Q: What is the target, and where does the binder sit on it?

A: The target is ThiS, a small sulfur-carrier protein in thiamine biosynthesis. The binder, a nanobody, covers a patch of strands and loops beside a short helix. All structures and binding changes discussed here come from computational prediction, not from measurement.

Q: Here is the target sequence: MRITVNHEDGGSSIVESEEPIKIAEVLESLDIASSTVLAVLGETIVPHSSTITDDIEIELIVVSSGG

And here is the starting nanobody: EVQLLESGGGEVQPGGSLRLSCAASGFTFSDYHMSWYRQAPGKQREWVSIILIGRPPWYAESVKGRFTISRDNAKNTLYLQMSSLRAEDTAVYYCARVDPDNPDPYNPDKFYWGQGTLVTVKP

Computed backbone of the complex, before any changes:
């Protein structure tokens, strides 16, 4: 499955996985600290613990760089 | 000591409006993201809204378009304006200070919590 991750700067990253994967694991694969972002699916914040089982497009919003 | 004190709860008819307030003390209010949660009888506490520093606010799907979160940093106060209230909005509403090291509103283990204010929407 293909996971499209849209960044606030307008860029996108692609994460591919043959198996179900958590959003937290997607962030780790992109070297993004979970404390710095929230994940958005459509118009809703979703848990970092959400499991992705199909192709999806998520957005990241930056919420802390200095606490 | 961190204190969060909610007020503004009460009884309201369906379609009515209420404004909740949360007075904060014991920390630098403007440095923290803040949030609202609610817990209906017999249900788990659920996230309602979060106001992020320097960002637009976000809402749970069930309250979008009806609730507005805001804050007044000069008064150390968080607000929740509720409109178009429904019976399913009946709950104790909690103000929460977001943990800067884990801002995920679905993992609020280290958030700091108020005592809650009861909102009852009559059937």
């Amino acid at each position: 499955m293909r996971i499209t991750v849209n960044h606030e700067d307008g860029g996108s990253s692609i994460v591919e996985s043959e198996e179900p994967i958590k959003i937290a694991e997607v962030l780790e694969s992109l070297d993004i600290a979970s404390s710095t972002v929230l994940a958005v699916l459509g118009e809703t914040i979703v848990p970092h613990s959400s499991t992705i089982t199909d192709d999806i497009e998520i957005e990241l919003i930056v919420v802390s760089s200095g606490g | 000591e961190v204190q969060l004190l909610e007020s503004g709860g009460g009884e309201v008819q369906p379609g009515g409006s209420l404004r909740l307030s949360c007075a904060a003390s014991g920390f630098t209010f403007s440095d923290y993201h803040m949030s609202w949660y609610r817990q209906a009888p017999g249900k788990q506490r659920e996230w309602v809204s979060i106001i992020l520093i320097g960002r637009p606010p976000w809402y749970a799907e069930s309250v979008k378009g009806r609730f507005t979160i805001s804050r007044d940093n000069a008064k150390n106060t968080l607000y929740l304006q509720m409109s178009s209230l429904r019976a399913e909005d009946t709950a104790v509403y909690y103000c929460a200070r977001v943990d800067p090291d884990n801002p995920d509103p679905y993992n609020p283990d280290k958030f700091y919590w108020g005592q809650g204010t009861l909102v009852t929407v009559k059937p």

Numbering each chain sequentially, with no antibody scheme, what touches what?

A: Binder W47, W58, P105 and Y106 gather around target I45, while binder L52 and P103 rest against target L38 and V63. Binder H33, R55, K64, D104 and Y106 form hydrogen bonds to the target's backbone. Each variant is built from the best design so far, the incumbent, and compared with it.

Q: What happens with R55K, Y59H and D104Q together in the binder?

A: R55 forms a salt bridge with target E8 and a hydrogen bond to the V62 backbone. Y59 has no lasting contact, and D104 lies against target H48 and bonds to its backbone. The variant is predicted to bind better and becomes the incumbent.

K55 keeps both of arginine's interactions and adds packing against target I61, while H59 makes no steady contact. Q104 bonds to the backbone of target S34 and V37 instead of H48. Binder P103 loses target L38, and binder P105 loses target I45. Glutamine is longer than aspartate and can donate hydrogen bonds, which may suit this exposed backbone, but no single mutation can take the credit.

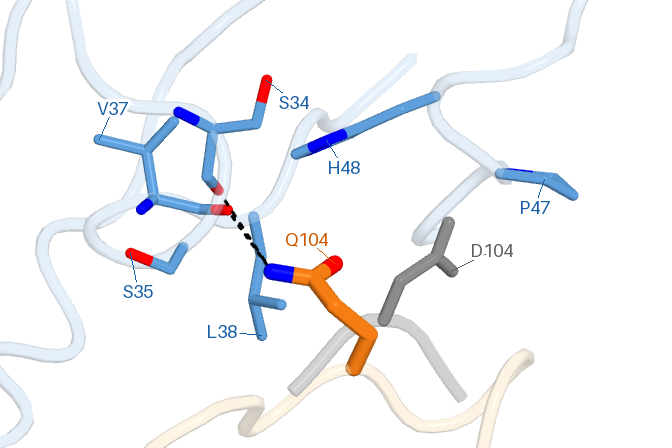
D104Q near target S34, V37 and H48, with the old side chain gray, the new one orange and target residues blue. In every panel, a dashed line is a polar contact in that particular model; the discussion ignores those that don't recur across predictions.

Q: What about Y106F?

A: Binder Y106 lies across target I45, V46 and P47 and hydrogen-bonds to the I45 backbone. The mutation is predicted to be harmless but brings no clear gain, so the incumbent stays. F106 keeps the packing without the bond, suggesting that the ring matters more than its hydroxyl.

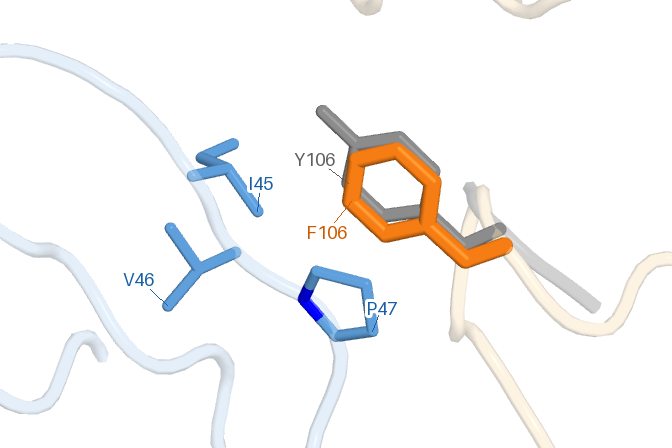
Y106F beside target I45, V46 and P47.

Q: And V98L?

A: V98, in the binder's CDR3 loop, has no persistent contact with the target. The predicted effect is positive, and L98 is carried forward. Leucine makes no steady contact either, so the contacts do not explain the gain.

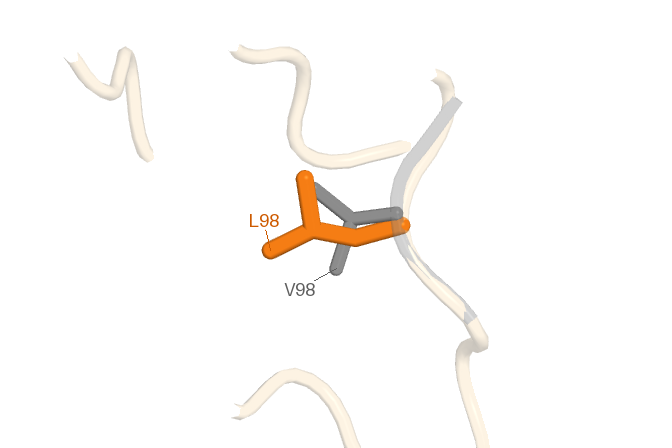
V98L, with no target residue near enough to be drawn.

Q: How does the combination of K55R, P103V and Y106D fare?

A: Binder K55 engages target E8, I61 and V62, P103 touches target V63, and Y106 covers target I45 through P47. Together the mutations are predicted to destabilize the complex severely. No reliable bound arrangement emerges, so the new contacts are unknown. Since the starting design accommodates R55, the loss of the rigid proline or the aromatic ring seems a likelier cause.

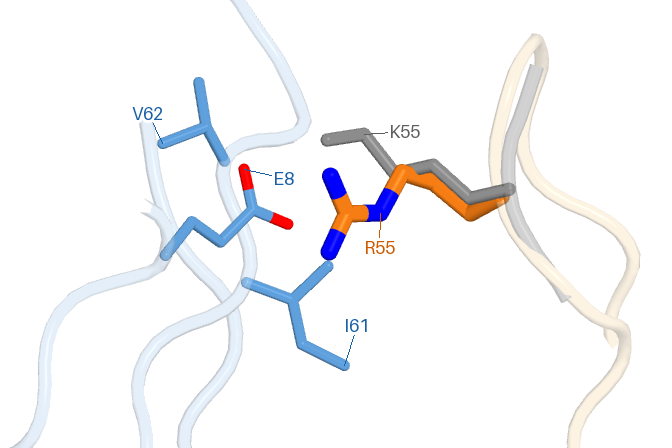
K55R near target E8, I61 and V62, with the variant overlaid on the incumbent's pose.

Q: What does K55Y do?

A: K55, in CDR2, pairs its charge with target E8, packs against I61 and bonds to the V62 backbone. This variant is predicted to bind worse. Y55 retains the I61 and V62 contacts, but meets E8 through packing and a hydrogen bond in place of the salt bridge. Binder H33 also loses its bond to the target V63 backbone. A positive charge probably suits the acidic E8 better than a neutral ring does.

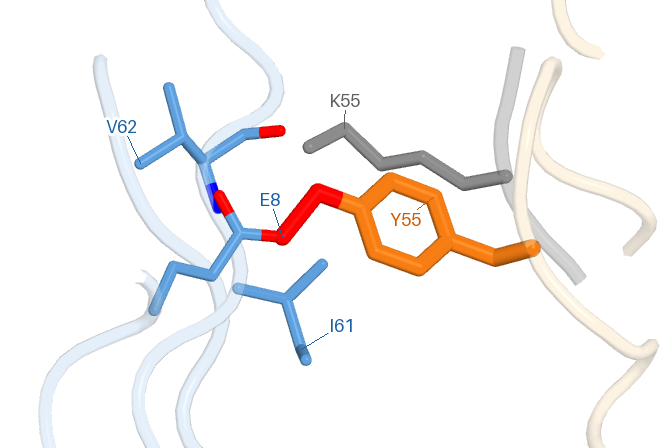
K55Y beside target E8, I61 and V62.

Q: What about Y106D alone?

A: It replaces the tyrosine that spans target I45 through P47 and bonds to the I45 backbone. The predicted effect is strongly negative. D106 shifts toward target P47 and H48, hydrogen-bonding to H48 and S49. Binder Q104 loses both backbone bonds, and binder W58 loses target E43, although binder H33, W47 and I50 gain packing on target V63, T44 and I45, respectively. Those additions apparently cannot make up for a small, charged side chain leaving the hydrophobic patch and unsettling the loop.

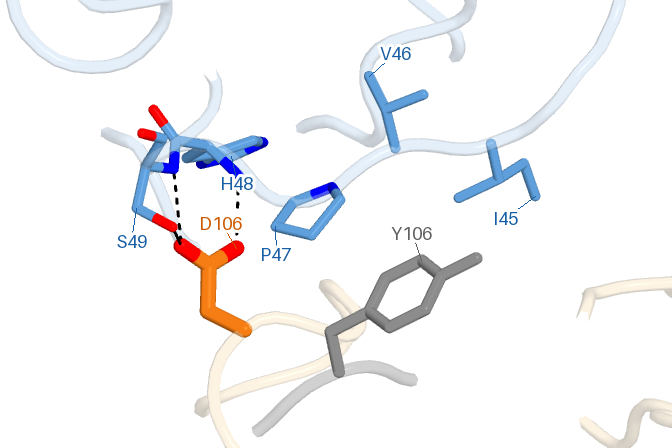
Y106D along target I45 through S49.

Q: What happens with N102H?

A: Binder N102, in CDR3, only grazes target S35. The mutation is predicted to impair binding greatly, and the nanobody cannot be placed with confidence. So faint a contact does not explain the loss. Asparagine may support the turn of the loop, or histidine may be too bulky there.

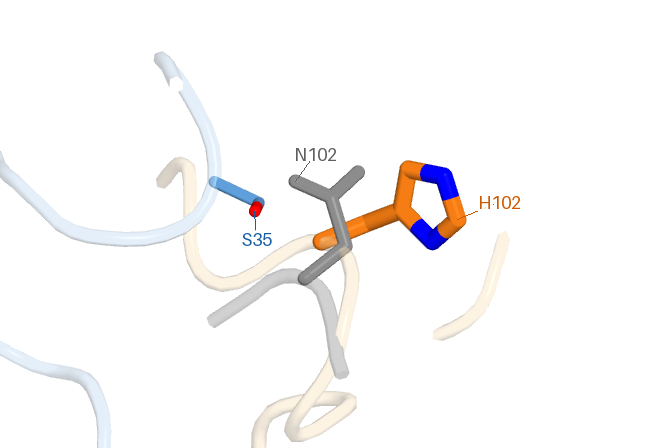
N102H next to target S35.

Q: And P100A, N102H and Y106H together?

A: Binder P100 and N102 brush target S64 and S35, respectively, while Y106 sits on target I45 through P47. This variant is predicted to bind far worse, with no dependable placement. N102H is very damaging alone, so this says little about the other two mutations.

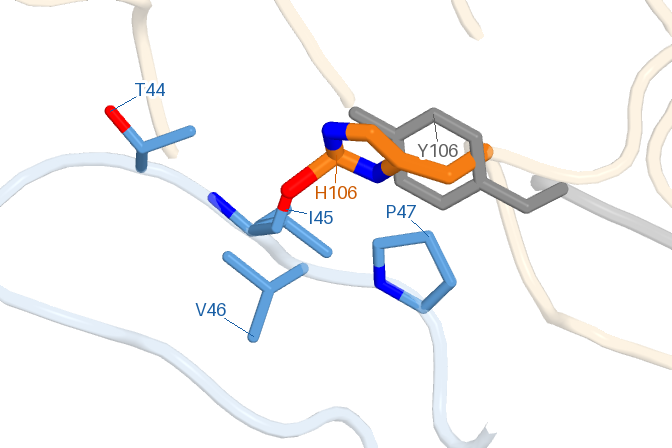
Y106H beside target T44 through P47.

Q: What comes of K55M, D101S and P103I?

A: Binder K55 holds the salt bridge to target E8 and contacts I61 and V62. D101 just reaches target S35, and P103 rests on target V63. The combination is predicted to be very harmful, and its contacts cannot be resolved. Removing the charge pair while loosening CDR3 could account for this, though the effects cannot be separated.

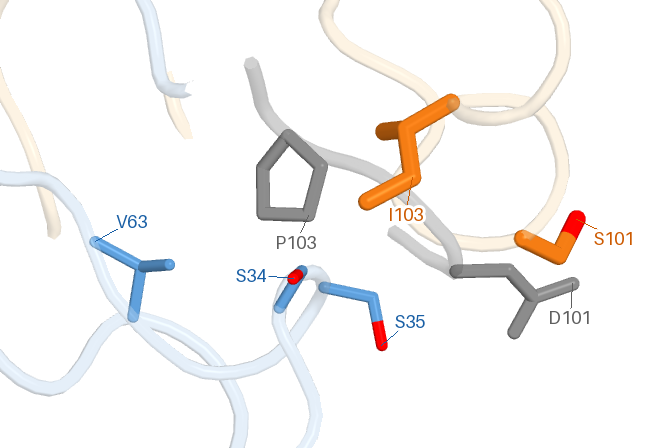
P103I and D101S near target S34, S35 and V63, with the variant overlaid on the incumbent's pose.

Q: How about W58T?

A: Binder W58, in CDR2, spreads over target V40, E43, I45 and I61. The mutation is predicted to destabilize the complex. T58 reaches only target T44 and I45, while the backbone of binder H59 gains a hydrogen bond to T44. Threonine is probably too small to cover the surface that tryptophan buries.

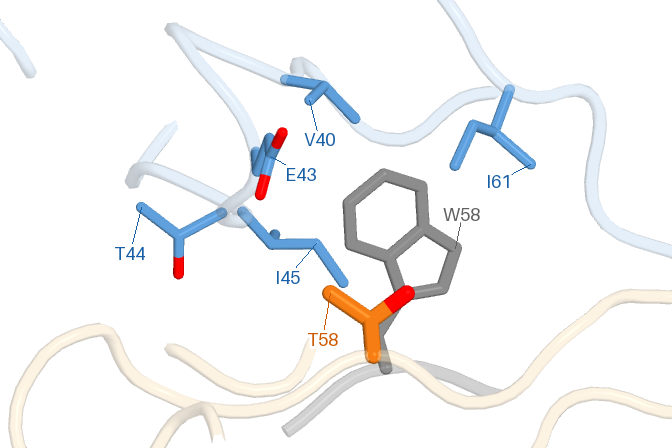
W58T among target V40, E43, T44, I45 and I61.

Q: What does Q104I do?

A: Binder Q104 hydrogen-bonds to the backbone of target S34 and V37. A large negative effect is predicted, and no convincing complex forms. Isoleucine's branched, nonpolar side chain cannot make those bonds, which is a plausible cause.

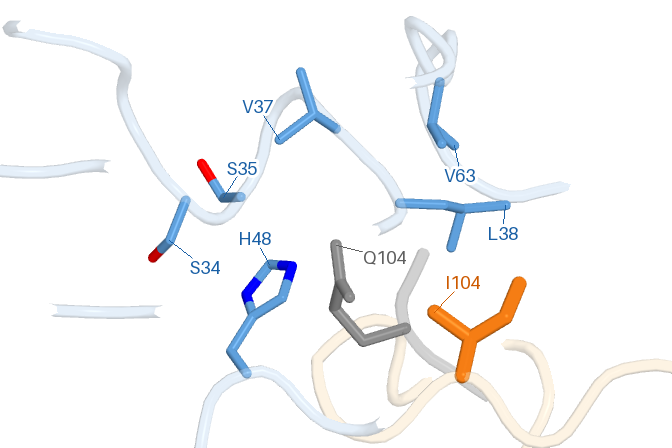
Q104I near target S34, V37, L38 and H48.

Q: And Q104M?

A: It replaces the same glutamine, with its bonds to target S34 and V37. This too is predicted to bind far worse, leaving the pose uncertain. Methionine is unbranched and close to glutamine in size, so the missing amide explains both results better than shape alone.

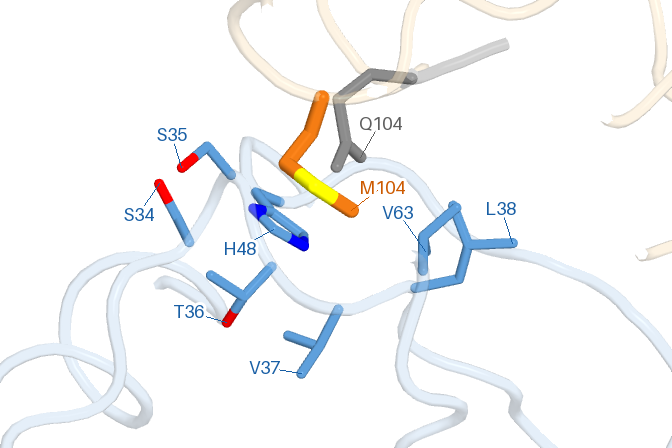
Q104M near target S34 through L38, H48 and V63.

Q: What happens with Y106E?

A: Binder Y106 supplies the packing on target I45 through P47 and the bond to the I45 backbone. Glutamate is predicted to impair binding severely, and no trustworthy pose results. Taken with Y106D and Y106F, this suggests that the patch accepts an aromatic ring and tolerates an acid poorly.

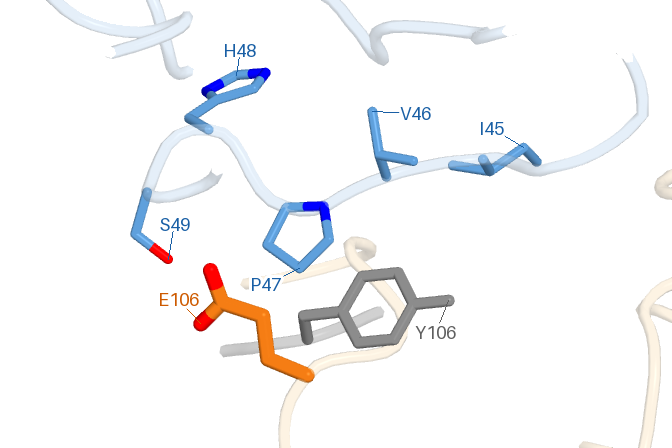
Y106E along target I45 through S49.

Q: How do L52I, N102I and Y106F fare together?

A: Binder L52 nestles against target L38 and V63, N102 skims target S35, and Y106 covers target I45 through P47. The variant is predicted to destabilize the complex greatly, and its contacts are undetermined. Y106F is neutral alone, so suspicion falls on L52I, N102I or the combination.

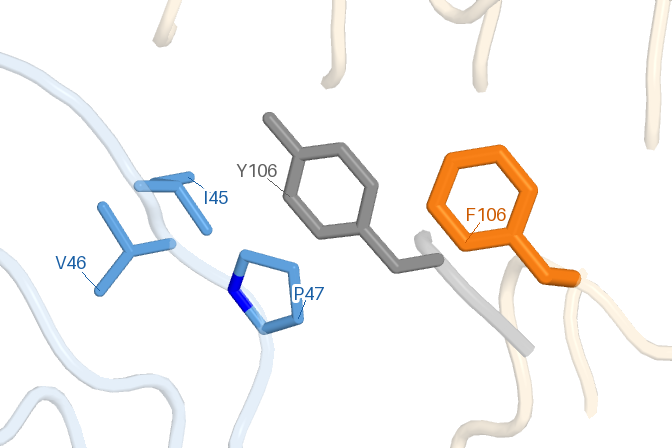
Y106F near target I45, V46 and P47, with the variant overlaid on the incumbent's pose.

Q: What about L52K, N102P and Y106S?

A: The same binder residues change: L52 on target L38 and V63, N102 near S35, and Y106 on I45 through P47. The predicted effect is again strongly negative, with no settled pose. A charge beside hydrophobic residues, a proline constraining the loop and the loss of the ring could each contribute.

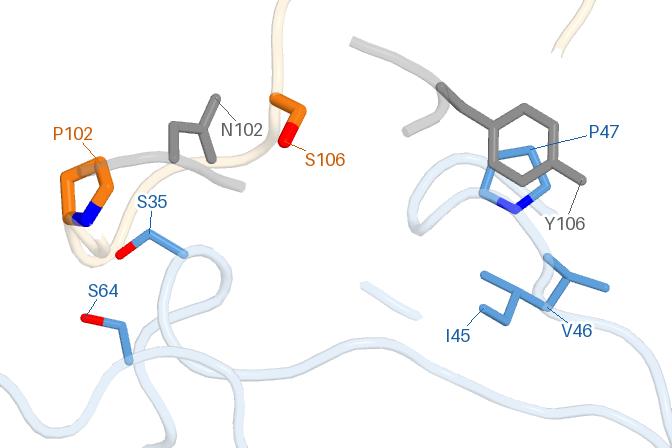
Y106S and N102P near target S35, I45 through P47 and S64, with the variant overlaid on the incumbent's pose.

Q: What does H33I do?

A: Binder H33, in CDR1, hydrogen-bonds to the backbone of target V63. The mutation is predicted to improve binding, and this variant becomes the incumbent. I33 packs against V63 instead, and the backbone of binder H59 gains a bond to target T44. Binder L52 loses its packing on target L38 and V63, and binder P105 loses L38. A hydrophobic partner may suit the valine well enough to outweigh those losses.

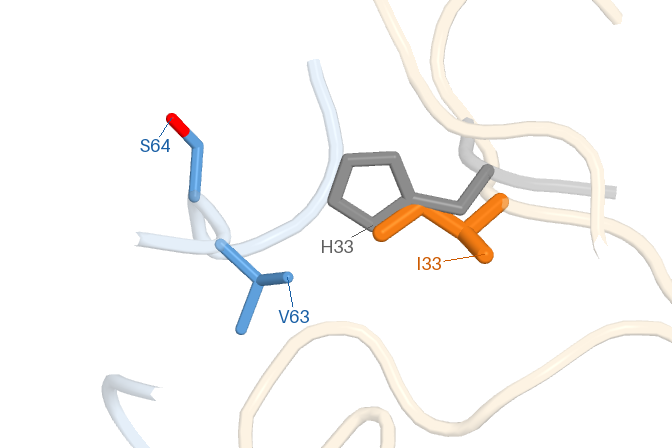
H33I beside target V63 and S64.

Q: Which design is best overall?

A: The one carrying H33I, R55K, Y59H, V98L and D104Q. It is predicted to bind far better than the start, though confidence in its modelled interface is only moderate.

Its sequence is: EVQLLESGGGEVQPGGSLRLSCAASGFTFSDYIMSWYRQAPGKQREWVSIILIGKPPWHAESVKGRFTISRDNAKNTLYLQMSSLRAEDTAVYYCARLDPDNPQPYNPDKFYWGQGTLVTVKP

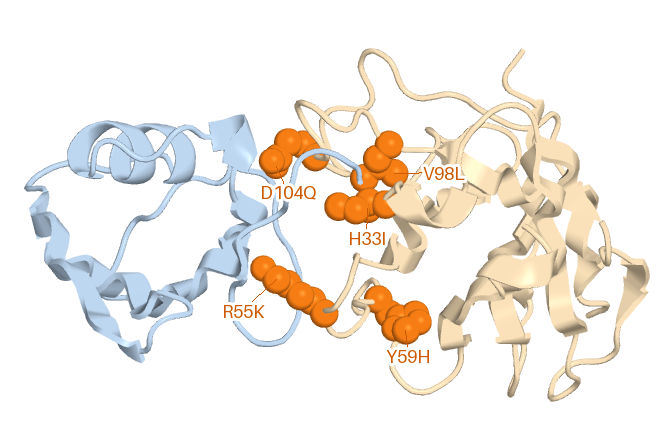
The final complex, with the target pale blue, the binder pale orange and side chains that differ from the start as orange spheres.

Q: What does this target want from a binder?

A: The predictions favor large aromatic side chains around target I45: binder W58, and tyrosine or phenylalanine at 106, with framework W47 alongside. They also favor a positive charge at binder 55 facing target E8, glutamine at 104 for the backbone of target S34 and V37, and hydrophobic isoleucine at 33 against target V63. Binder P103 and K64 add contacts with target V63 and E43, respectively, and L98 is favored without any steady contact.

They argue against acids at binder 106, nonpolar replacements at 104, a small residue at 58 and loss of the charge at 55. They also favor keeping binder N102, since every variant that changes it is predicted to bind far worse, however light its contact with the target.